# Designing a minibinder against a DUF1318 protein

The target is a DUF1318 domain-containing protein from Verrucomicrobiota.

Target sequence: MMMILNPQLLNDLYMKSYNYLKPAFLSILFLGMGVHAFADYASRMKERLPALVESKDQGLVGEGTDGFVYLREGSSEKVKDMVSSENEDRKLLFKAMASKTGGSVDDVATKFSKALVTKSKKGHWFRKSSGEWMQRK

Starting binder sequence: MDELFKAMISLVKDPNYSEEEVEKLVEKMDPESARLFKKALREAKETGDKELGEIAVYIIYRIFLSQ

Every structure and binding outcome here is computed rather than measured.

## 1. A40W

The starting binder is our first template, the best design so far. Its A40, in helix 3, has no lasting contact with the target. How would you classify the predicted effect of A40W on affinity: enhancing, neutral or detrimental?

Detrimental. The tryptophan reaches target M97, but the binder shifts, and its D2 loses a salt bridge to target K46. Although other contacts form, accommodating the large ring may cost more than they return.

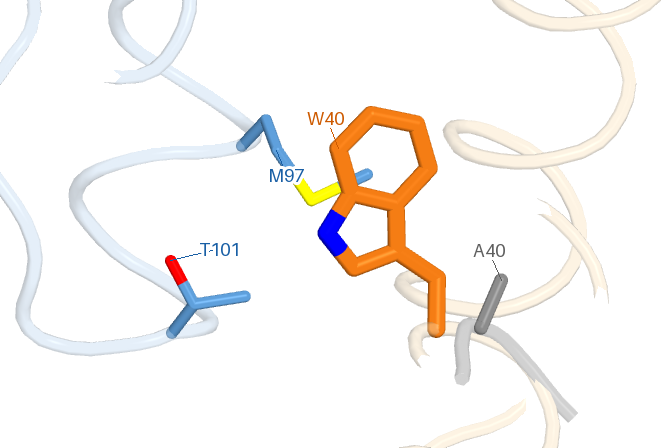
A40W beside target M97 and T101, with the old side chain gray, the new one orange and target residues blue. Here and below, any dashes link polar atoms that lie close in one sampled model; the text follows the consensus of the predictions, so the two can differ.

## 2. A56K

Binder A56, in helix 4, also lacks a steady partner on the target. Is the A56K design predicted to bind less or more avidly than the template?

More avidly in the prediction, so A56K is carried forward. The lysine finds no steady partner either. The binder repositions, and its I63 replaces its I59 against target F112, but these contacts do not clearly explain the gain.

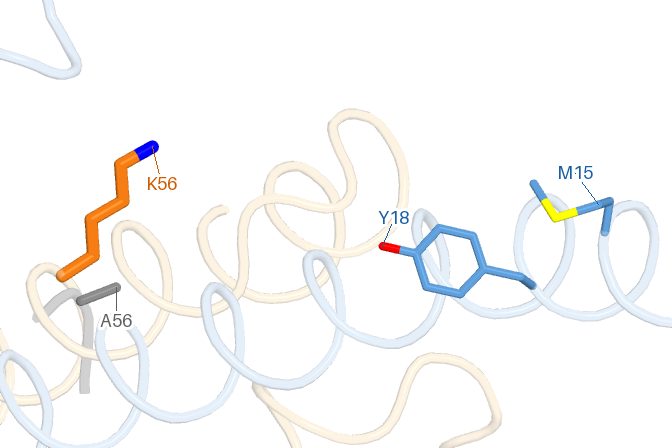
A56K with target M15 and Y18.

## 3. E54L

In helix 4, binder E54 only grazes target A39. Would one anticipate the modelled binding to weaken with E54L?

No, comparable binding is predicted, and the template stands. The binder shifts and the leucine rests against target F38. A nonpolar side chain suits an aromatic neighbor, yet this contact apparently offers no net advantage.

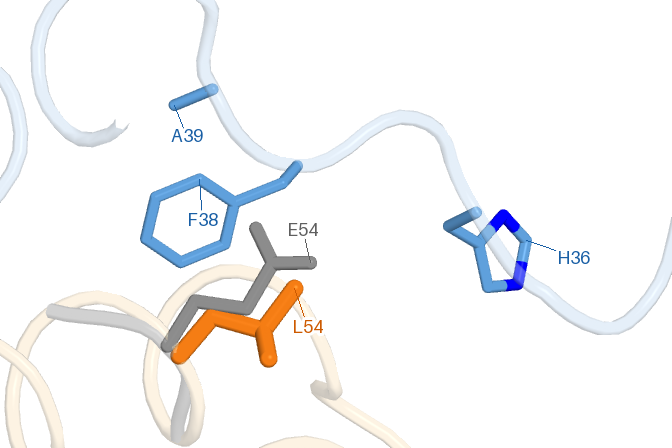
E54L with target H36, F38 and A39.

## 4. E51D

Binder E51, in helix 4, lies against target F38 and K100 and forms a salt bridge with that lysine. Is E51D predicted to be enhancing, neutral or detrimental?

Detrimental. Aspartate keeps the salt bridge but gives up the packing. As the binder moves, its I55 leaves target L93 and its R62 loses a salt bridge to target E63. Since the charge is unchanged, glutamate's extra length probably matters.

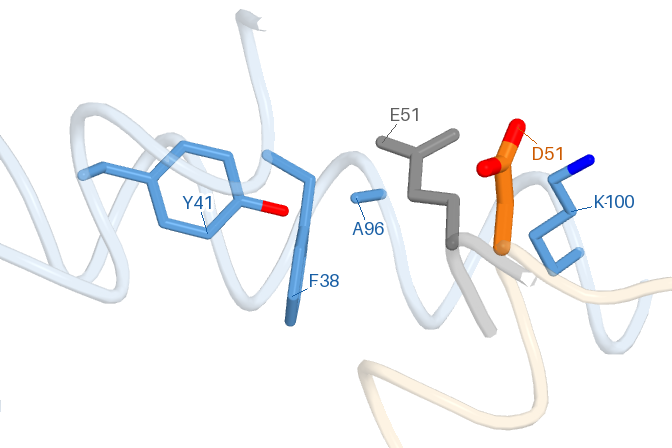
E51D with target F38, Y41, A96 and K100.

## 5. Y58F

Binder Y58, in helix 4, sits against target M45, K46 and L93. Y58F removes its hydroxyl group. Can you tell whether the modelled binding becomes less or more avid?

More avid in the prediction, and Y58F joins the template. The binder adjusts, and the ring keeps its partners while adding target F38 and A42. This largely nonpolar patch probably prefers a plain ring, since burying a hydroxyl is costly without a hydrogen bond to compensate.

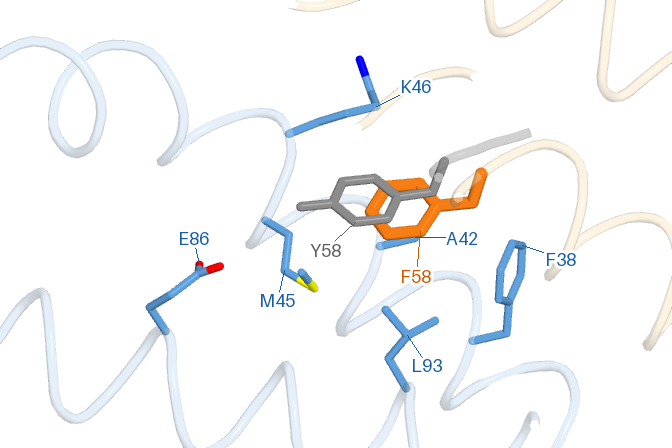
Y58F with target F38, A42, M45, K46, E86 and L93.

## 6. I59M

Next along helix 4, binder I59 touches target L93. Is the I59M design expected to bind less well than the template?

No, similar binding is expected, so isoleucine stays. Methionine spans target L93 and M97, while binder L52 loses M97 and binder E32 and I63 lose target K119. The gains and losses from this exchange of nonpolar side chains may simply cancel.

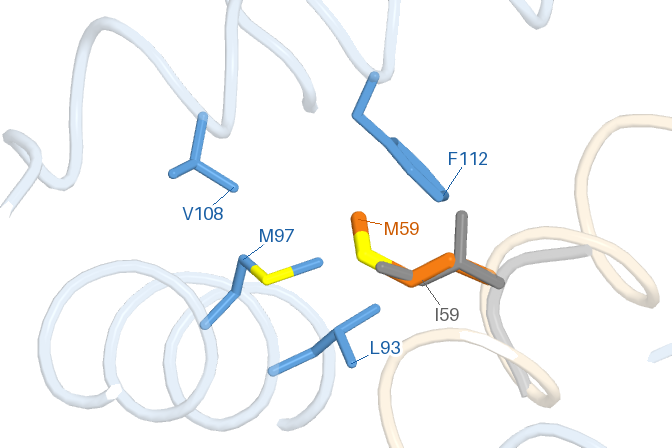
I59M with target L93, M97, V108 and F112.

## 7. I63H

Binder I63, in helix 4, nestles among target F112, A115, L116 and K119. Would you call the predicted effect of I63H enhancing, neutral or detrimental?

Strongly detrimental. Histidine leaves that whole group and meets target L49 instead. The binder shifts, losing its salt bridges to target K46 and K119. A flat, polar ring seems a poor substitute for a branched hydrocarbon on this mostly hydrophobic surface.

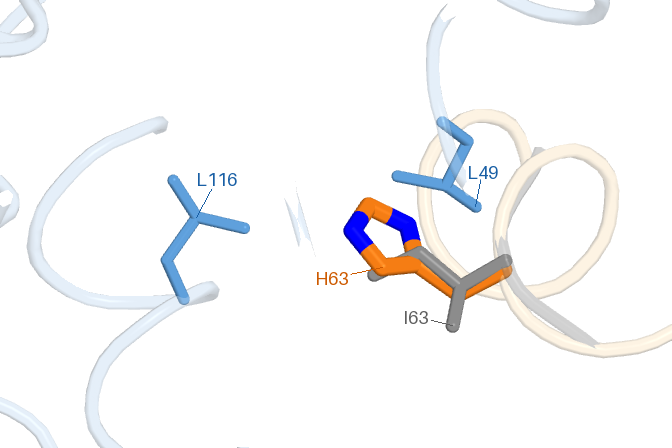
I63H with target L49 and L116.

## 8. R62Y

Binder R62, in helix 4, rests on target L49 and forms a salt bridge with target E86, close to the positive charges of target K56 and R90. Does R62Y make the predicted binding less or more avid?

More avid, by the computation, and R62Y is carried forward. Tyrosine lies against target M45, L49, F112 and L116 and hydrogen-bonds to target E86 and R90. Elsewhere, binder D30 and S33 engage target K119 in place of binder E32. The change probably relieves charge repulsion while matching a mixed site, with nonpolar walls for the ring and polar partners for the hydroxyl.

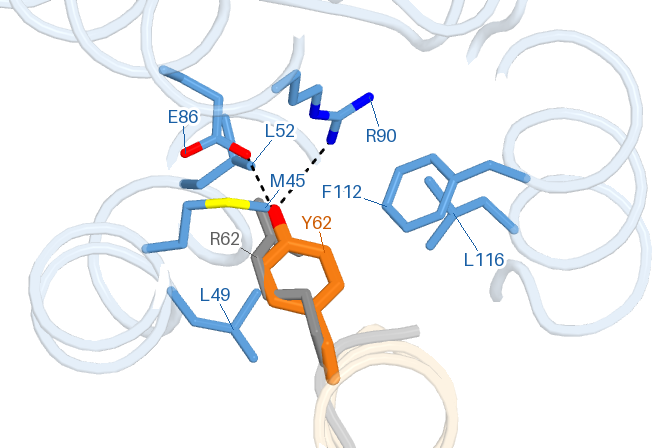
R62Y with target M45, L49, L52, E86, R90, F112 and L116.

## 9. I59H

In this template, binder I59 contacts target L93 and F112. Is the I59H design predicted to bind less well?

Yes, weaker binding is predicted. Histidine keeps those neighbors and adds target M97, but binder Y62 loses its hydrogen bond to target R90. Touching more of the target need not help: a polar ring probably pays a price for shedding water in such oily surroundings.

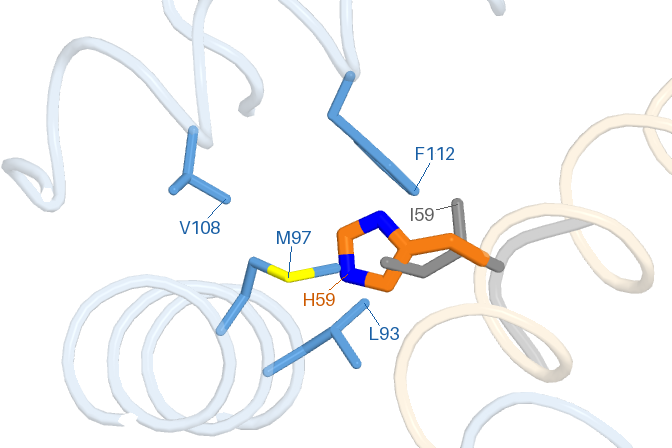
I59H with target L93, M97, V108 and F112.

## 10. I9M

Over in helix 1, binder I9 leans on target F38. How should we classify the computed effect of I9M: enhancing, neutral or detrimental?

Neutral, and the template is unchanged. Methionine still meets target F38, and as the binder shifts, its I55 takes over from its F5 against that ring. The position appears not to depend on isoleucine's particular shape.

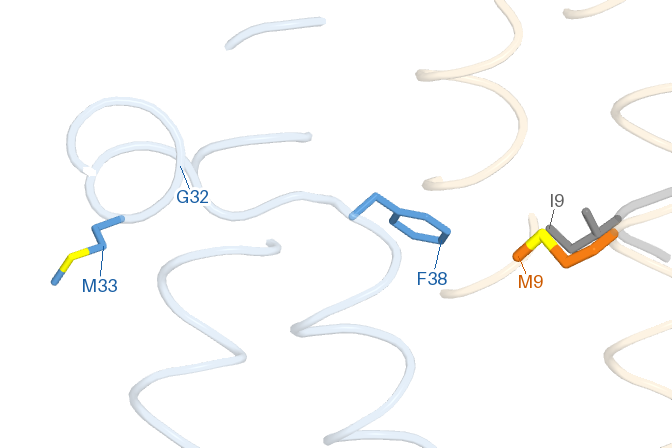
I9M with target G32, M33 and F38.

## 11. L65Q

Near the end of helix 4, binder L65 just brushes target L49 and V53. Would you say the L65Q design is predicted to bind less or more avidly?

About equally avidly in the prediction, so leucine remains. Glutamine brushes the same residues. With so little contact to begin with, a polar replacement presumably has little to disturb.

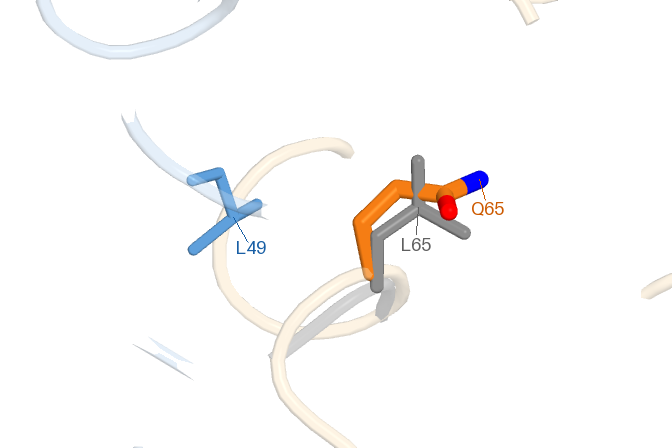
L65Q with target L49.

## 12. F5P

Binder F5, in helix 1, presses against target F38 and K46. Should we anticipate a drop in computed affinity with F5P?

Yes, the predicted binding weakens. Proline retains target K46 but loses F38, and the salt bridge from binder D2 to target K46 disappears. Losing the aromatic ring may be responsible, and proline, which lacks a backbone amide hydrogen, may also distort the helix.

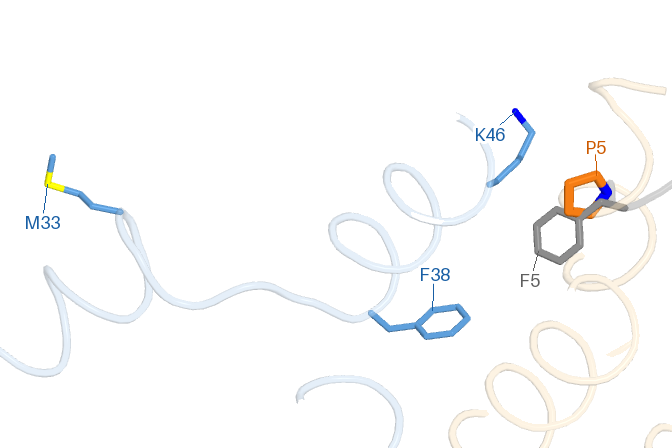
F5P with target M33, F38 and K46.

## 13. F58Y

Binder F58 now contacts target F38, A42, M45 and L93. With binder Y62 in place, is F58Y predicted to be enhancing, neutral or detrimental?

Detrimental, by a large margin. Tyrosine holds on to target F38 and A42 but loses M45 and L93, and binder Y62 loses its hydrogen bond to target R90. Together with design 5, this suggests that the patch accommodates a hydroxyl poorly in either setting.

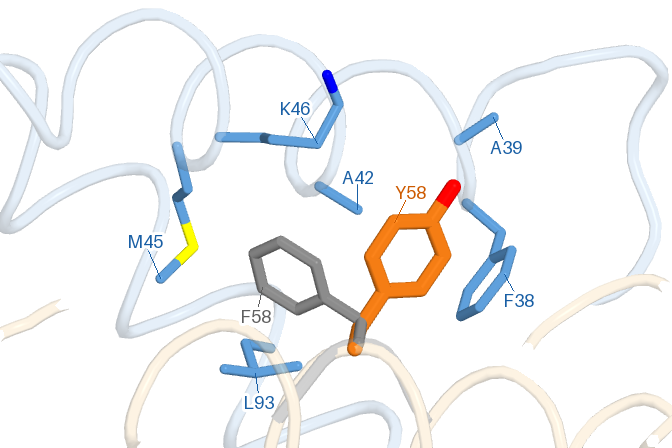
F58Y with target F38, A39, A42, M45, K46 and L93.

## 14. S66I

Binder S66, at the end of helix 4, makes only glancing contact with target L49, V53, L116 and H124. May I ask whether you expect less or more avid binding from S66I?

Neither: the computed binding is about equal, and serine stays. Isoleucine settles onto target L49, but binder D30 and S33 let go of target K119, and binder Y62 loses its bond to target R90. Added packing plausibly offsets the lost polar contacts.

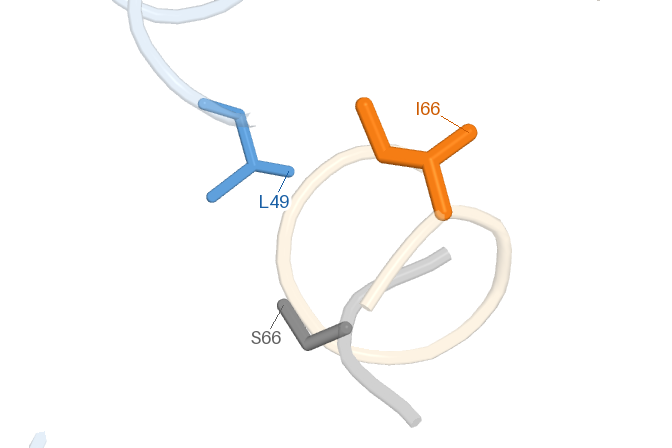
S66I with target L49.

## 15. E3D

Binder E3, in helix 1, has no persistent target contact. Would the E3D design be expected to bind less well than the template?

No, comparable binding is expected, and the change is not kept. Aspartate likewise stays out of the interface. Compare E51D: the same shortening seems to matter there because that glutamate lies against the target.

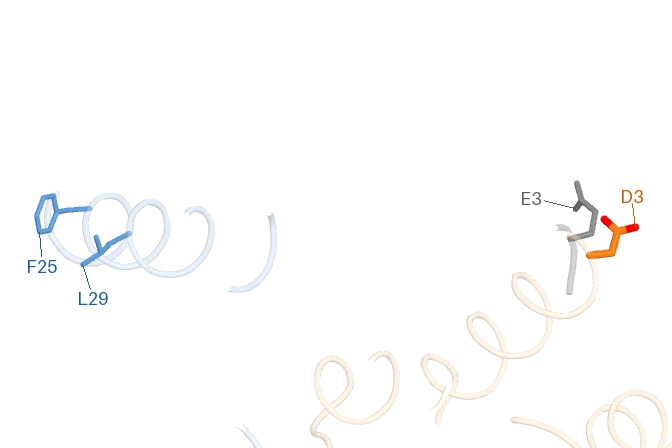
E3D with target F25 and L29.

## 16. I9H

Return to binder I9, which rests on target F38. Is the modelled effect of I9H enhancing, neutral or detrimental?

Neutral, so the template keeps isoleucine. Histidine only skims target F38, and the other contacts hold. Since both methionine and histidine are tolerated, packing from this position probably contributes little.

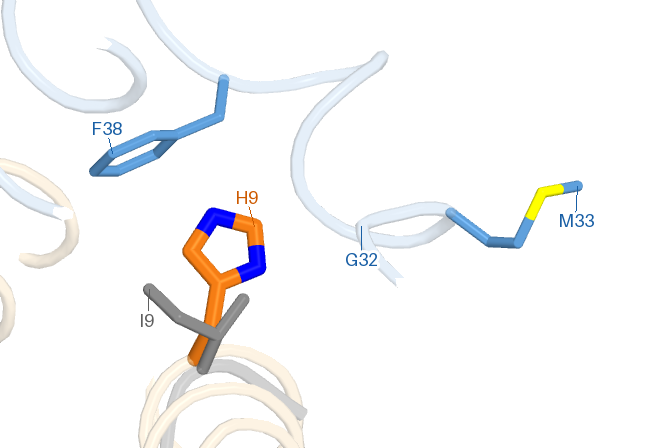
I9H with target G32, M33 and F38.

## 17. Q67F

The binder's terminal residue, Q67, lies beyond helix 4 in light contact with target V53, K119, K121 and H124. Is the Q67F design predicted to bind less or more avidly?

Less avidly, as modelled. The new ring lies along target K119, while binder F5 loses target F38. A large hydrophobic group may be ill suited to this lysine-rich edge, though the contacts leave the cause uncertain.

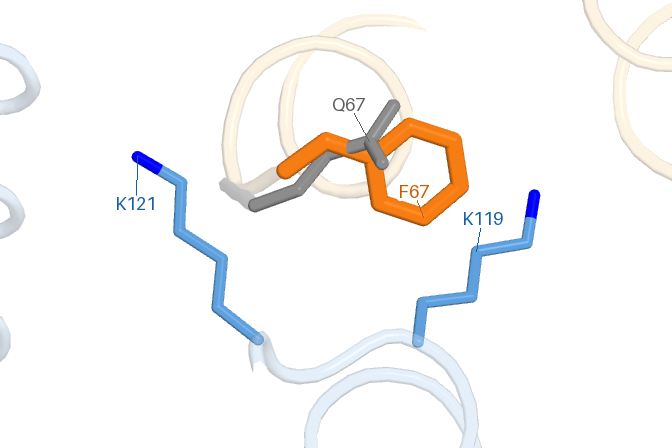
Q67F with target K119 and K121.

## 18. I59M

Binder I59 touches target L93 and F112, and the template has acquired R62Y since design 6. Would one anticipate a lower predicted affinity from I59M in this setting?

No, comparable binding is again predicted, and isoleucine stays. Methionine keeps those partners and adds target M97. Histidine reaches the same residues in design 9 yet fares worse, which suggests that nonpolar character matters more here than reach.

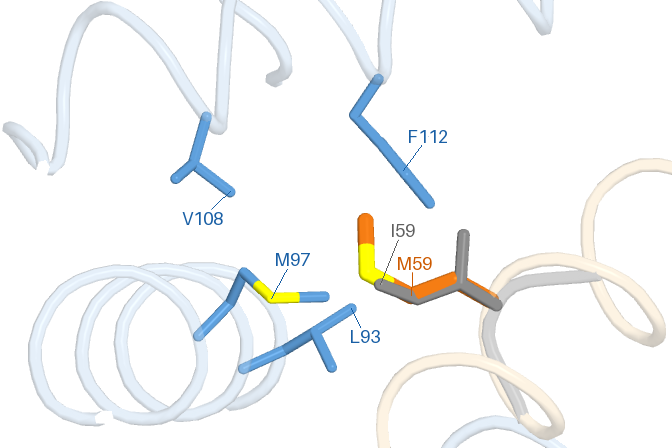
I59M with target L93, M97, V108 and F112.

## 19. I59D

Stay with binder I59 and its target neighbors L93 and F112. How would you classify the predicted effect of I59D: enhancing, neutral or detrimental?

Severely detrimental. The binder can no longer be placed reliably on the target, so there are no new contacts to interpret. Burying a charge among hydrophobic residues is the likely problem, consistent with methionine being tolerated and polar histidine faring worse.

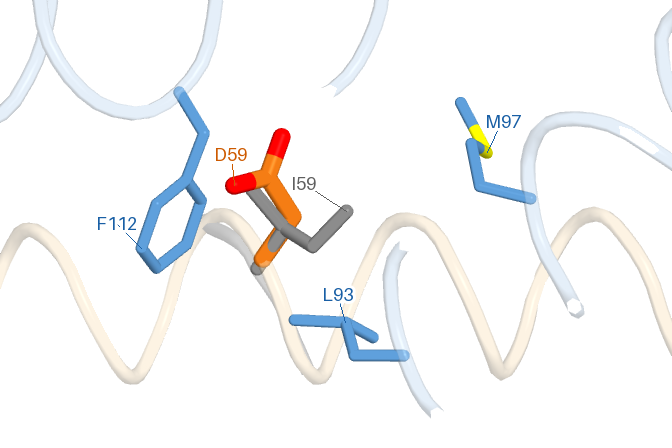
I59D laid onto the template's pose, with target L93, M97 and F112.

## What does this target want from a binder?

The best design is design 8, which carries A56K/Y58F/R62Y. It is predicted to bind far better than the starting binder, with a confidently modelled interface.

Final binder sequence: MDELFKAMISLVKDPNYSEEEVEKLVEKMDPESARLFKKALREAKETGDKELGEIKVFIIYYIFLSQ

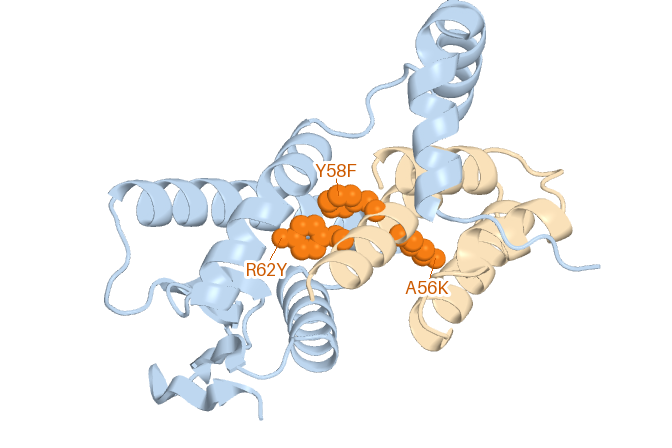
The final complex, with the target pale blue, the binder pale orange and the side chains changed by A56K/Y58F/R62Y as orange spheres.

The predictions favor an interface carried by a mostly hydrophobic face of binder helix 4. Position 58 prefers phenylalanine against target F38, A42, M45 and L93. Position 59 needs a nonpolar side chain, isoleucine or methionine, against target L93 and F112, and isoleucine suits position 63 beside target A115, L116 and K119. At position 62, tyrosine combines nonpolar packing with hydrogen bonds to target E86 and R90. Lysine is favored over alanine at position 56 and touches target M97 in the final complex, although its benefit appears before that contact does.

Around this core, the favored design pairs acidic side chains with target lysines: binder D2 with K46, binder D30 with K119, and binder D49 and E51 with K100. Binder positions 3, 9, 54, 65 and 66 tolerate the changes tried, without predicted gain.

The predictions argue most strongly against a hydroxyl on the ring at binder position 58, aspartate at 59 and histidine at 63. They also disfavor histidine at 59, a shorter acid at 51, proline at 5, and bulky aromatic rings at 40 and 67. Within the core, they favor a polar group where the target offers it a partner.